Target, a YdhG-like domain-containing protein: MGSRKSPSAGSVADYIAGLSPRLRGDVEALRCAILASADDIGEEIKWNAPSFYTGEHFATMRLNGKVPLQLILHLGAKKSSIAHDSIEDPQRLLQWLGPDRACISFRSPGAVAKQVAPVQHIVRQWVHHVPARAAG

Starting minibinder, 65 residues: MFEERVEALKEAVHNGDSELALRLYQEYSKDEDFYYRKQKKIQEEDDPELNEILNVVEDYYLENQ

The two are predicted to dock like this:
């Protein structure tokens, strides 16, 4: 029997445990907010960061920029675009990086906790645009 | 073609020329075939070098909002 807490190589939990205490709280809050947005969202480390999928990966964290925590929303291999107005974002959290790719930036400690509801609103809408792979 | 464009992006990033890298990426991404092939290469092949190039370009873009 292996380690009592290492169910997969490089788990998201292990990644978070290695973060500074300040980042850990915000990253954990974001992780929980995303996972609670729908029942079928999985998580794993991909591209050296926590990444979330429903079949295709659609949301990946980024922690190595000038902003301490960002969430990159994207689509899988499907060739499509998302009209900016098709995602309700009244608080203007999204910064669009391409036709099917956008970023939410969390610039200060506790910012995630203050924005859970609008983040989840965006995630639920974004998931509807993610391609259903053969099994969905 | 695709490989040449990827190499040009990699070279710009390697040289520290983030402005050139962003401009090339934006120009190349107007070509849907380039954009689609880049997405497949990152998503399905988990190309760490290309992913790092994209991270650099996007960080520069976001920094300059």
């Amino acid at each position: 029997m292996g380690s009592r807490k290492s169910p997969s190589a490089g788990s998201v939990a292990d990644y978070i445990a290695g973060l500074s205490p300040r980042l850990r709280g915000d990253v954990e809050a974001l992780r929980c907010a995303i996972l609670a947005s729908a029942d079928d969202i999985g998580e794993e480390i991909k591209w050296n960061a926590p990444s979330f999928y429903t079949g295709e990966h659609f949301a990946t964290m980024r922690l190595n920029g000038k902003v301490p925590l960002q969430l990159i929303l994207h689509l899988g291999a499907k060739k499509s675009s998302i009209a900016h107005d098709s995602i309700e974002d009244p608080q203007r959290l999204l910064q669009w990086l391409g036709p099917d790719r956008a970023c939410i930036s969390f610039r200060s400690p506790g910012a995630v906790a203050k924005q859970v509801a609008p983040v989840q609103h965006i995630v639920r809408q974004w998931v509807h645009h993610v391609p259903a792979r053969a099994a969905g | 073609m695709f490989e040449e464009r990827v190499e040009a992006l990699k070279e710009a990033v390697h040289n520290g020329d983030s402005e050139l890298a962003l401009r090339l990426y934006q120009e190349y991404s107007k070509d849907e075939d380039f954009y689609y092939r880049k997405q497949k290469k990152i998503q399905e092949e988990d190309d760490p070098e290309l992913n790092e190039i994209l991270n650099v370009v996007e960080d520069y873009y976001l920094e300059n909002q």

The site on the target spans strands bearing R62, H74, Q95, L97 and R101, and loops bearing W47, K66, G76 to S80, P99 and D100. It mixes hydrophobic surfaces with mostly positive charges, and the binder meets it mainly through helices 3 and 4. All structures and binding effects here come from computation, with nothing measured in a laboratory.

Each design makes one or more swaps in the binder and is compared with the parent sequence, the best one so far.

## Design 1: E63L

Q: What does E63L do in helix 4?

A: Predicted binding is much weaker. The parent's E63 lies against target K66, and the variant cannot be placed with confidence. Leucine probably suffers from lacking a negative charge beside that lysine.

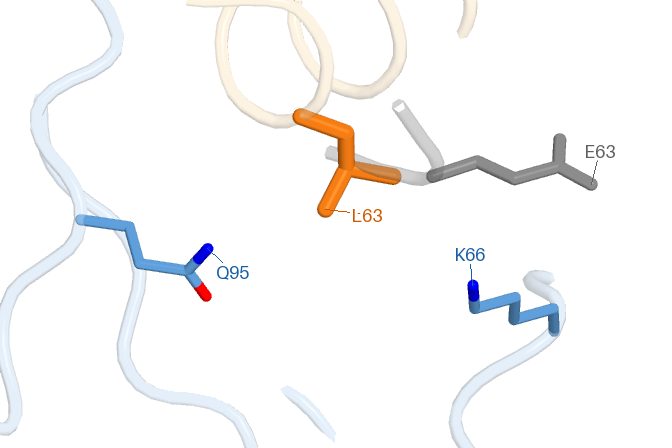
E63L overlaid on the parent's pose near target K66 and Q95, with the old side chain gray, the new one orange and target residues blue. In every panel, a dashed line is a polar contact in that particular model; the description keeps to bonds found in a majority of the models.

## Design 2: Y35K

Q: How does Y35K, in helix 3, fare?

A: It is expected to reduce affinity sharply. Binder Y35 rests on target P99 and hydrogen bonds to target D100; with lysine, no reliable pose emerges. A possible charge pair with the aspartate apparently cannot replace a ring against the proline.

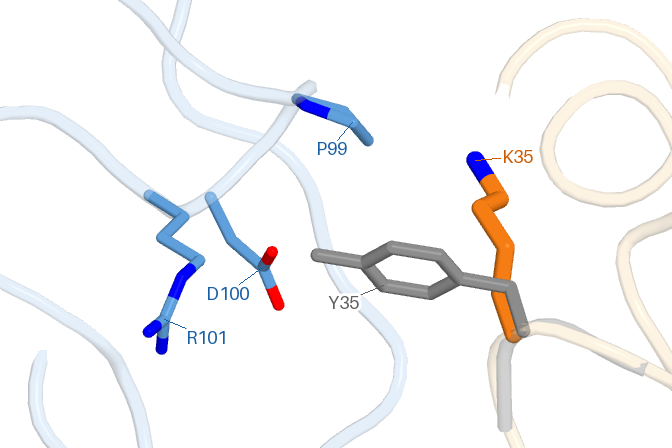
Y35K overlaid on the parent's pose, beside target P99 and D100.

## Design 3: Y36V

Q: What follows from Y36V, one residue along?

A: Predicted binding is weaker. Binder Y36 leans on target K79, whereas the variant's placement is uncertain. Valine may be too short to cover the lysine's hydrocarbon stem.

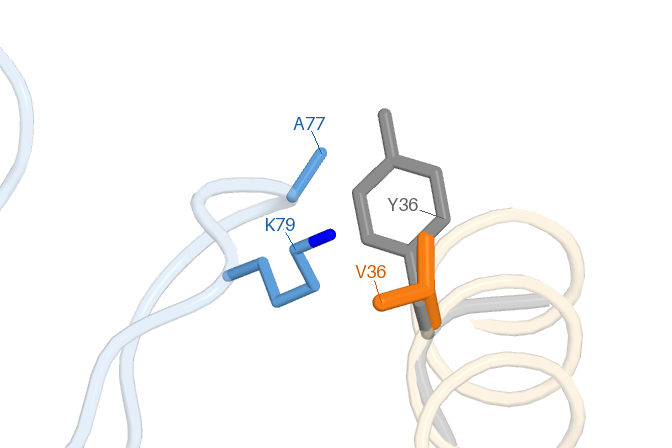
Y36V superimposed on the parent's pose, near target A77 and K79.

## Design 4: D46N

Q: What happens with D46N, in the loop between helices 3 and 4?

A: The swap is expected to reduce affinity. Binder D46 hydrogen bonds to target W47, and the variant has no dependable pose. Asparagine is similar in size, which suggests that the charged carboxylate matters.

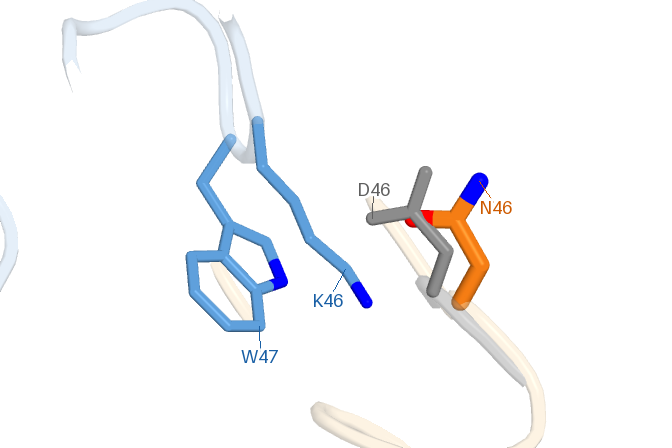
D46N overlaid on the parent's pose, beside target K46 and W47.

## Design 5: Y61D

Q: How does Y61D in helix 4 affect binding?

A: Predicted binding is far weaker. Binder Y61 covers target L97, and the variant cannot be docked convincingly. A short, charged aspartate is probably a poor partner for leucine.

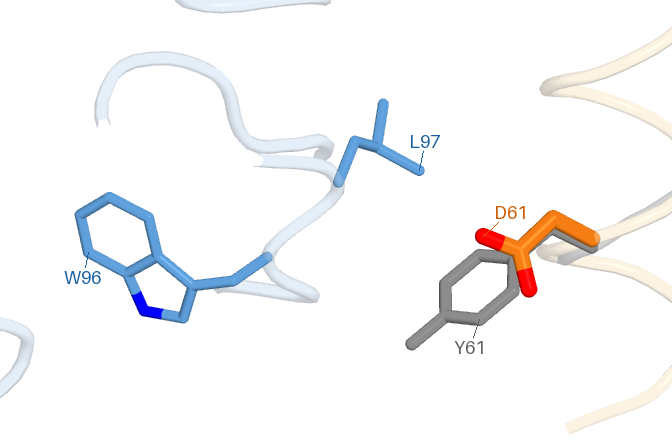
Y61D laid onto the parent's pose, near target W96 and L97.

## Design 6: L62A

Q: What about L62A, next door?

A: Affinity is expected to fall. Binder L62 sits against target Q95, L97 and C103. The variant's pose is unresolved, but alanine would plausibly leave this patch underfilled.

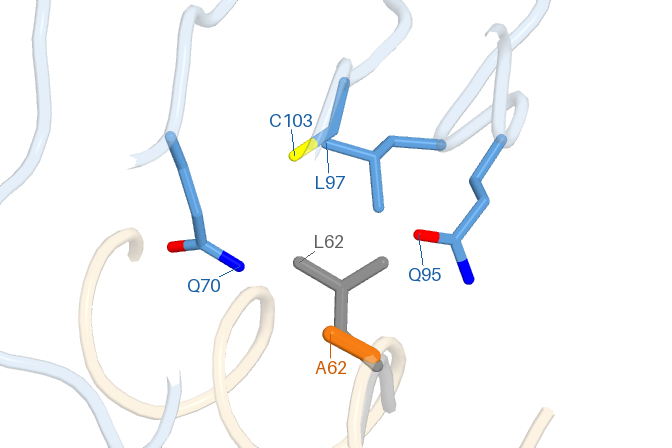
L62A overlaid on the parent's pose, with target Q95, L97 and C103.

## Design 7: Q39S, E44Q, L62F

Q: What if Q39S and E44Q in helix 3 accompany L62F?

A: Predicted binding is much weaker. In the parent sequence, Q39 hydrogen bonds to target D100, E44 grazes target A77, and L62 meets the patch around target L97. No trustworthy pose remains, and this design alone cannot separate the swaps.

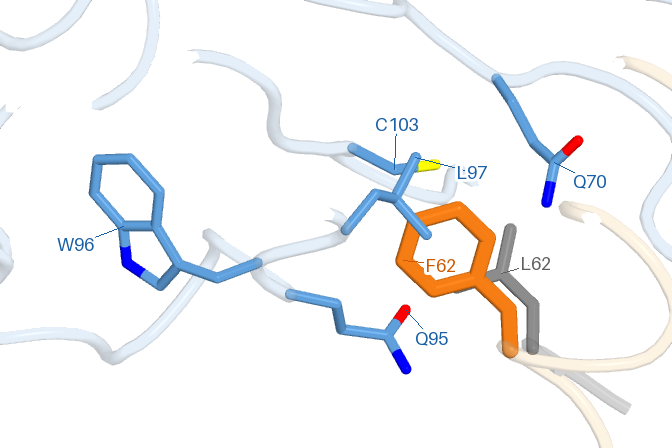
L62F superimposed on the parent's pose, near target Q95, L97 and C103.

## Design 8: L62F

Q: What does L62F do alone?

A: It is expected to reduce affinity, though less than design 7 does, so the other swaps there probably add harm. The pose is again uncertain. With both alanine and phenylalanine losing, the patch at target Q95, L97 and C103 seems to suit leucine's size and shape.

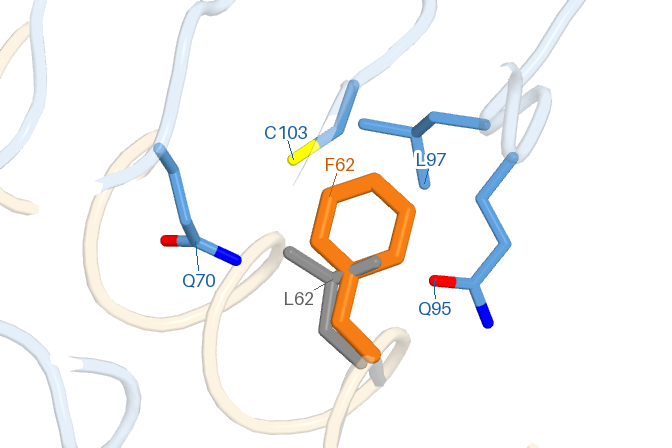
L62F with target Q70, Q95, L97 and C103.

## Design 9: Q43S, E58I, D59W

Q: How do Q43S in helix 3 and E58I and D59W in helix 4 combine?

A: Together they make predicted binding far weaker. Binder Q43 touches target W47 and G76 and hydrogen bonds to target H74. Binder E58 forms salt bridges with target R62 and R101, and binder D59 with the same R62. The variant has no credible placement; losing both acids is a plausible cause, though no swap is isolated.

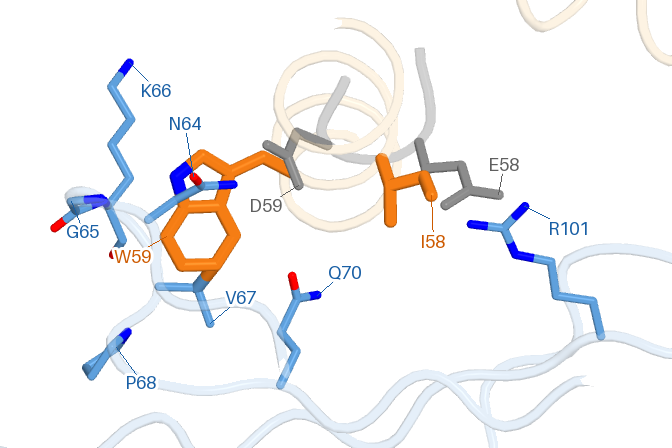
D59W and E58I with target N64, K66 and R101.

## Design 10: Y35I, Y36D, I42N

Q: What comes of Y35I, Y36D and I42N, all in helix 3?

A: A large drop in affinity is expected. The original residues lie against target P99, K79 and W47, respectively, and the variant's pose is unclear. Removing two rings and making position 42 polar probably strips away useful packing, in unknown shares.

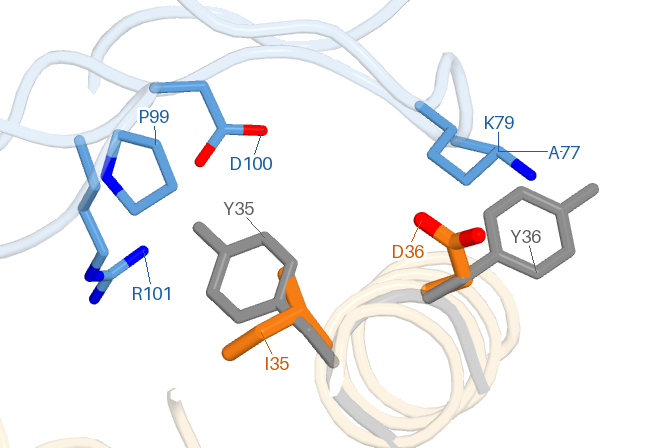
Y35I and Y36D overlaid on the parent's pose, near target K79, P99 and D100.

## Design 11: Y36L, Q39F, Q65R

Q: How does the binder respond to Y36L and Q39F, plus Q65R at its tail?

A: Its predicted binding is much weaker. Binder Y36 contacts target K79, binder Q39 hydrogen bonds to target D100, and binder Q65 only brushes target Q95. Phenylalanine cannot supply that hydrogen bond, but with several swaps and no reliable pose, the cause stays open.

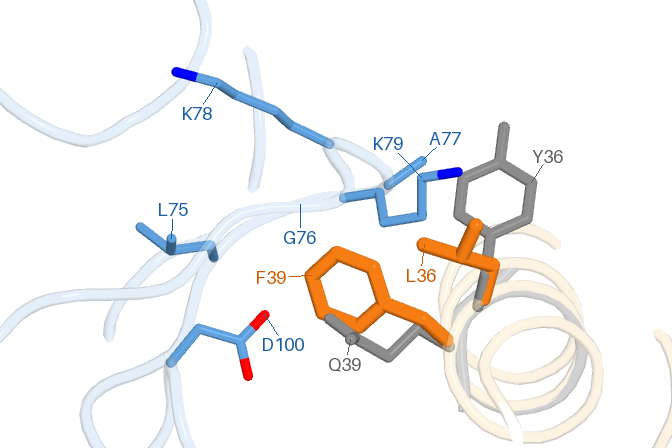
Q39F and Y36L laid onto the parent's pose, near target A77, K79 and D100.

## Design 12: N55Y

Q: What does N55Y do in helix 4?

A: Predicted binding is much stronger, and this becomes the parent sequence. Binder N55 both touches and hydrogen bonds to target R62; tyrosine keeps only the packing. Its broad ring may suit the arginine's flat, charged group better.

Elsewhere, binder Q39 gains contact with target A77, and binder E45 gains a salt bridge to target K46 and a hydrogen bond to the target W47 backbone. Binder E58 loses its bridge to target R62. The benefit may therefore involve a wider adjustment of the interface.

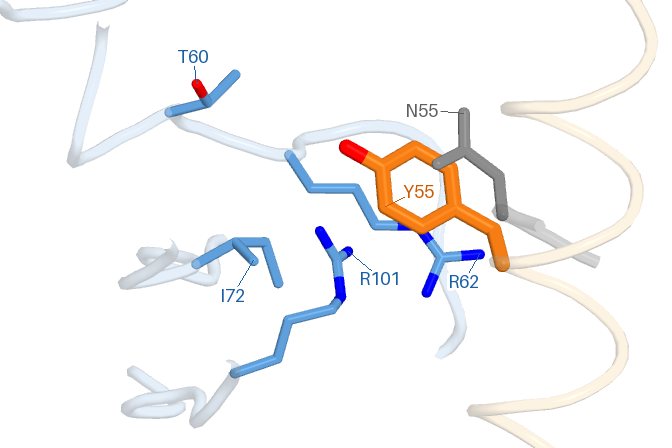
N55Y with target T60, R62, I72 and R101.

## Design 13: M1S, S18A, P48N

Q: With N55Y in place, what is the effect of M1S at the N terminus, S18A in helix 2 and P48N in helix 4?

A: They are expected to enhance affinity, and all three join the parent sequence. Binder positions 1 and 18 make no lasting target contact before or after, while position 48 goes from none to skimming target W47 and N48. Binder E44 settles against target A77, but binder E45 loses its links to target K46 and W47. These contacts do not clearly explain the gain.

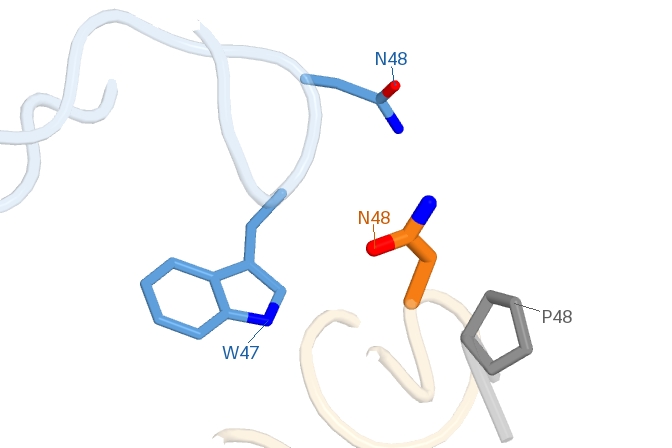
P48N beside target W47 and N48.

## Design 14: Q43V

Q: How does Q43V in helix 3 fare?

A: Predicted binding is about the same, so the parent sequence stays. Like glutamine, valine lies against target W47 and G76 and makes a backbone hydrogen bond to target K46. Glutamine's bond to the target H57 backbone disappears, as does the packing of binder Y35 against target D100, apparently at little cost.

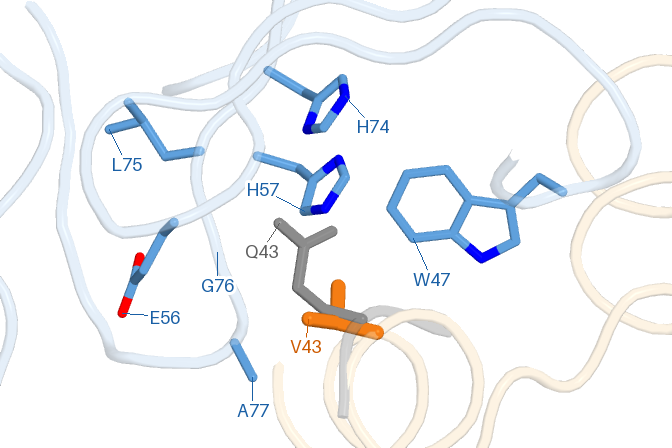
Q43V with target W47, H57 and G76.

## Design 15: Y36H, E58M, Y61M

Q: What results from Y36H, E58M and Y61M?

A: The set is expected to reduce affinity. Binder Y36 lies along target K78 and K79 and hydrogen bonds to the target S80 backbone; histidine instead bonds to the target A77 backbone. Binder M58 touches target I72 and L97 but lacks glutamate's salt bridge to target R101, while binder M61 still meets L97.

Nearby, binder Y35 and Q65 gain contacts with target S80 and Q95, respectively, while binder E44 and E52 lose theirs with target A77 and N64. The lost lysine packing and salt bridge are plausible causes, but neither is tested alone.

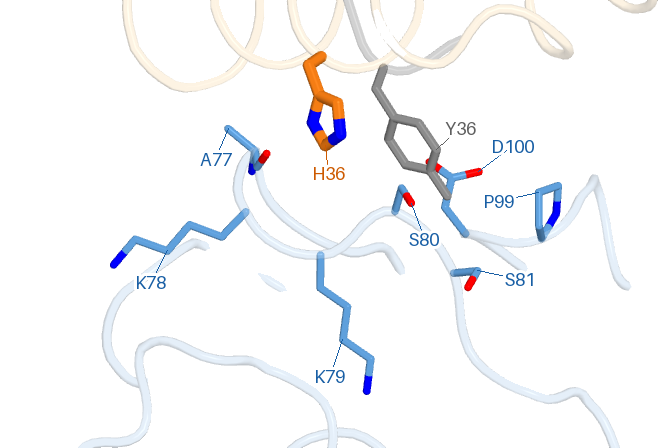
Y36H with target A77, K78, K79 and S80.

## Design 16: Q43M

Q: What does Q43M do?

A: Expected affinity is essentially unchanged, and the swap is not kept. Methionine rests against target W47, H74 and G76 without the parent's hydrogen bonds. Together with Q43V, this suggests that packing here matters more than a polar side chain.

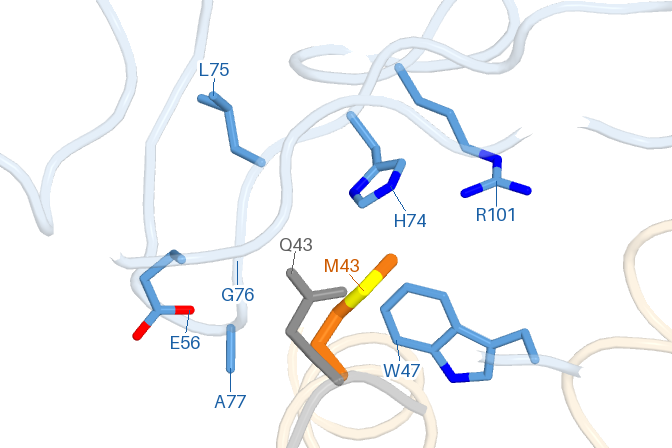
Q43M with target W47, H74 and G76.

## Design 17: Y36I, I42Y, E52H

Q: How do Y36I and I42Y combine with E52H in helix 4?

A: Predicted binding is far weaker. The swaps remove the ring along target K78 and K79, the isoleucine against target W47, and the glutamate that hydrogen bonds to target N64. Tyrosine might crowd the tryptophan, but the variant cannot be placed reliably and no single swap can be blamed.

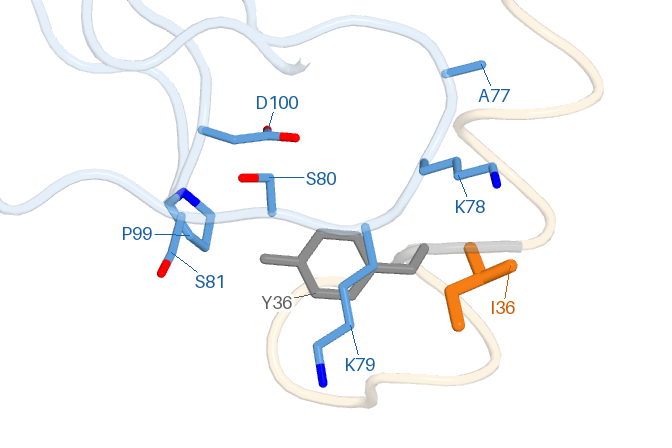
Y36I with target K78, K79 and S80.

## Design 18: N48L

Q: What happens with N48L, early in the binder's helix 4?

A: It is expected to reduce affinity. The binder's asparagine only grazes target W47 and N48, whereas leucine sits against the tryptophan. The contacts do not explain the loss: added hydrophobic contact need not improve a design.

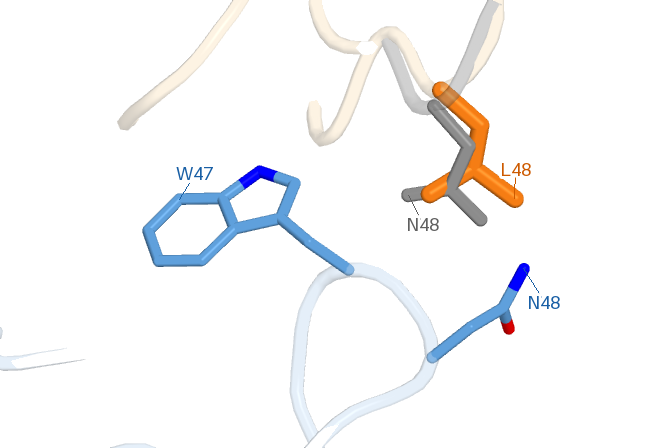
Binder N48L beside target W47 and N48.

## What the predictions favor

The best sequence overall is design 13: SFEERVEALKEAVHNGDAELALRLYQEYSKDEDFYYRKQKKIQEEDDNELNEILYVVEDYYLENQ

It carries M1S, S18A, P48N and N55Y, and its predicted binding is much stronger than that of the starting binder, with a confidently modelled interface.

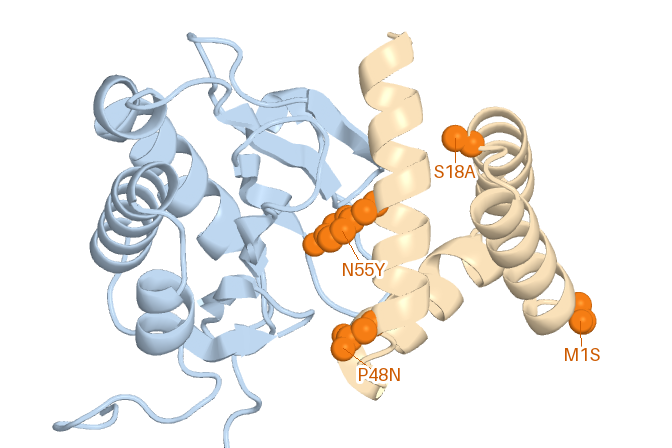
The final complex, with the target pale blue, the binder pale orange and side chains that differ from the start as orange spheres.

On the binder's helix 4, the predictions favor tyrosine at 55 against target R62 and I72, the only single swap to bring a gain. Around it they favor acids at 58, 59 and 63, facing target R101, R62 and K66, although only 63 is tested alone. Target L97 is best served by tyrosine at 61 and leucine at 62.

On helix 3, they favor tyrosines at 35 and 36, against target P99 and the target's K78 to S80 loop. Isoleucine at 42 appears to suit target W47, on evidence from combined swaps, while 43 accepts glutamine, valine or methionine. In the following loop, aspartate at 46 pairs with target K46.

The predictions argue against neutralizing binder D46 or E63, replacing the tyrosines at 35 and 36, putting aspartate at 61, shrinking or enlarging L62, and placing leucine at 48.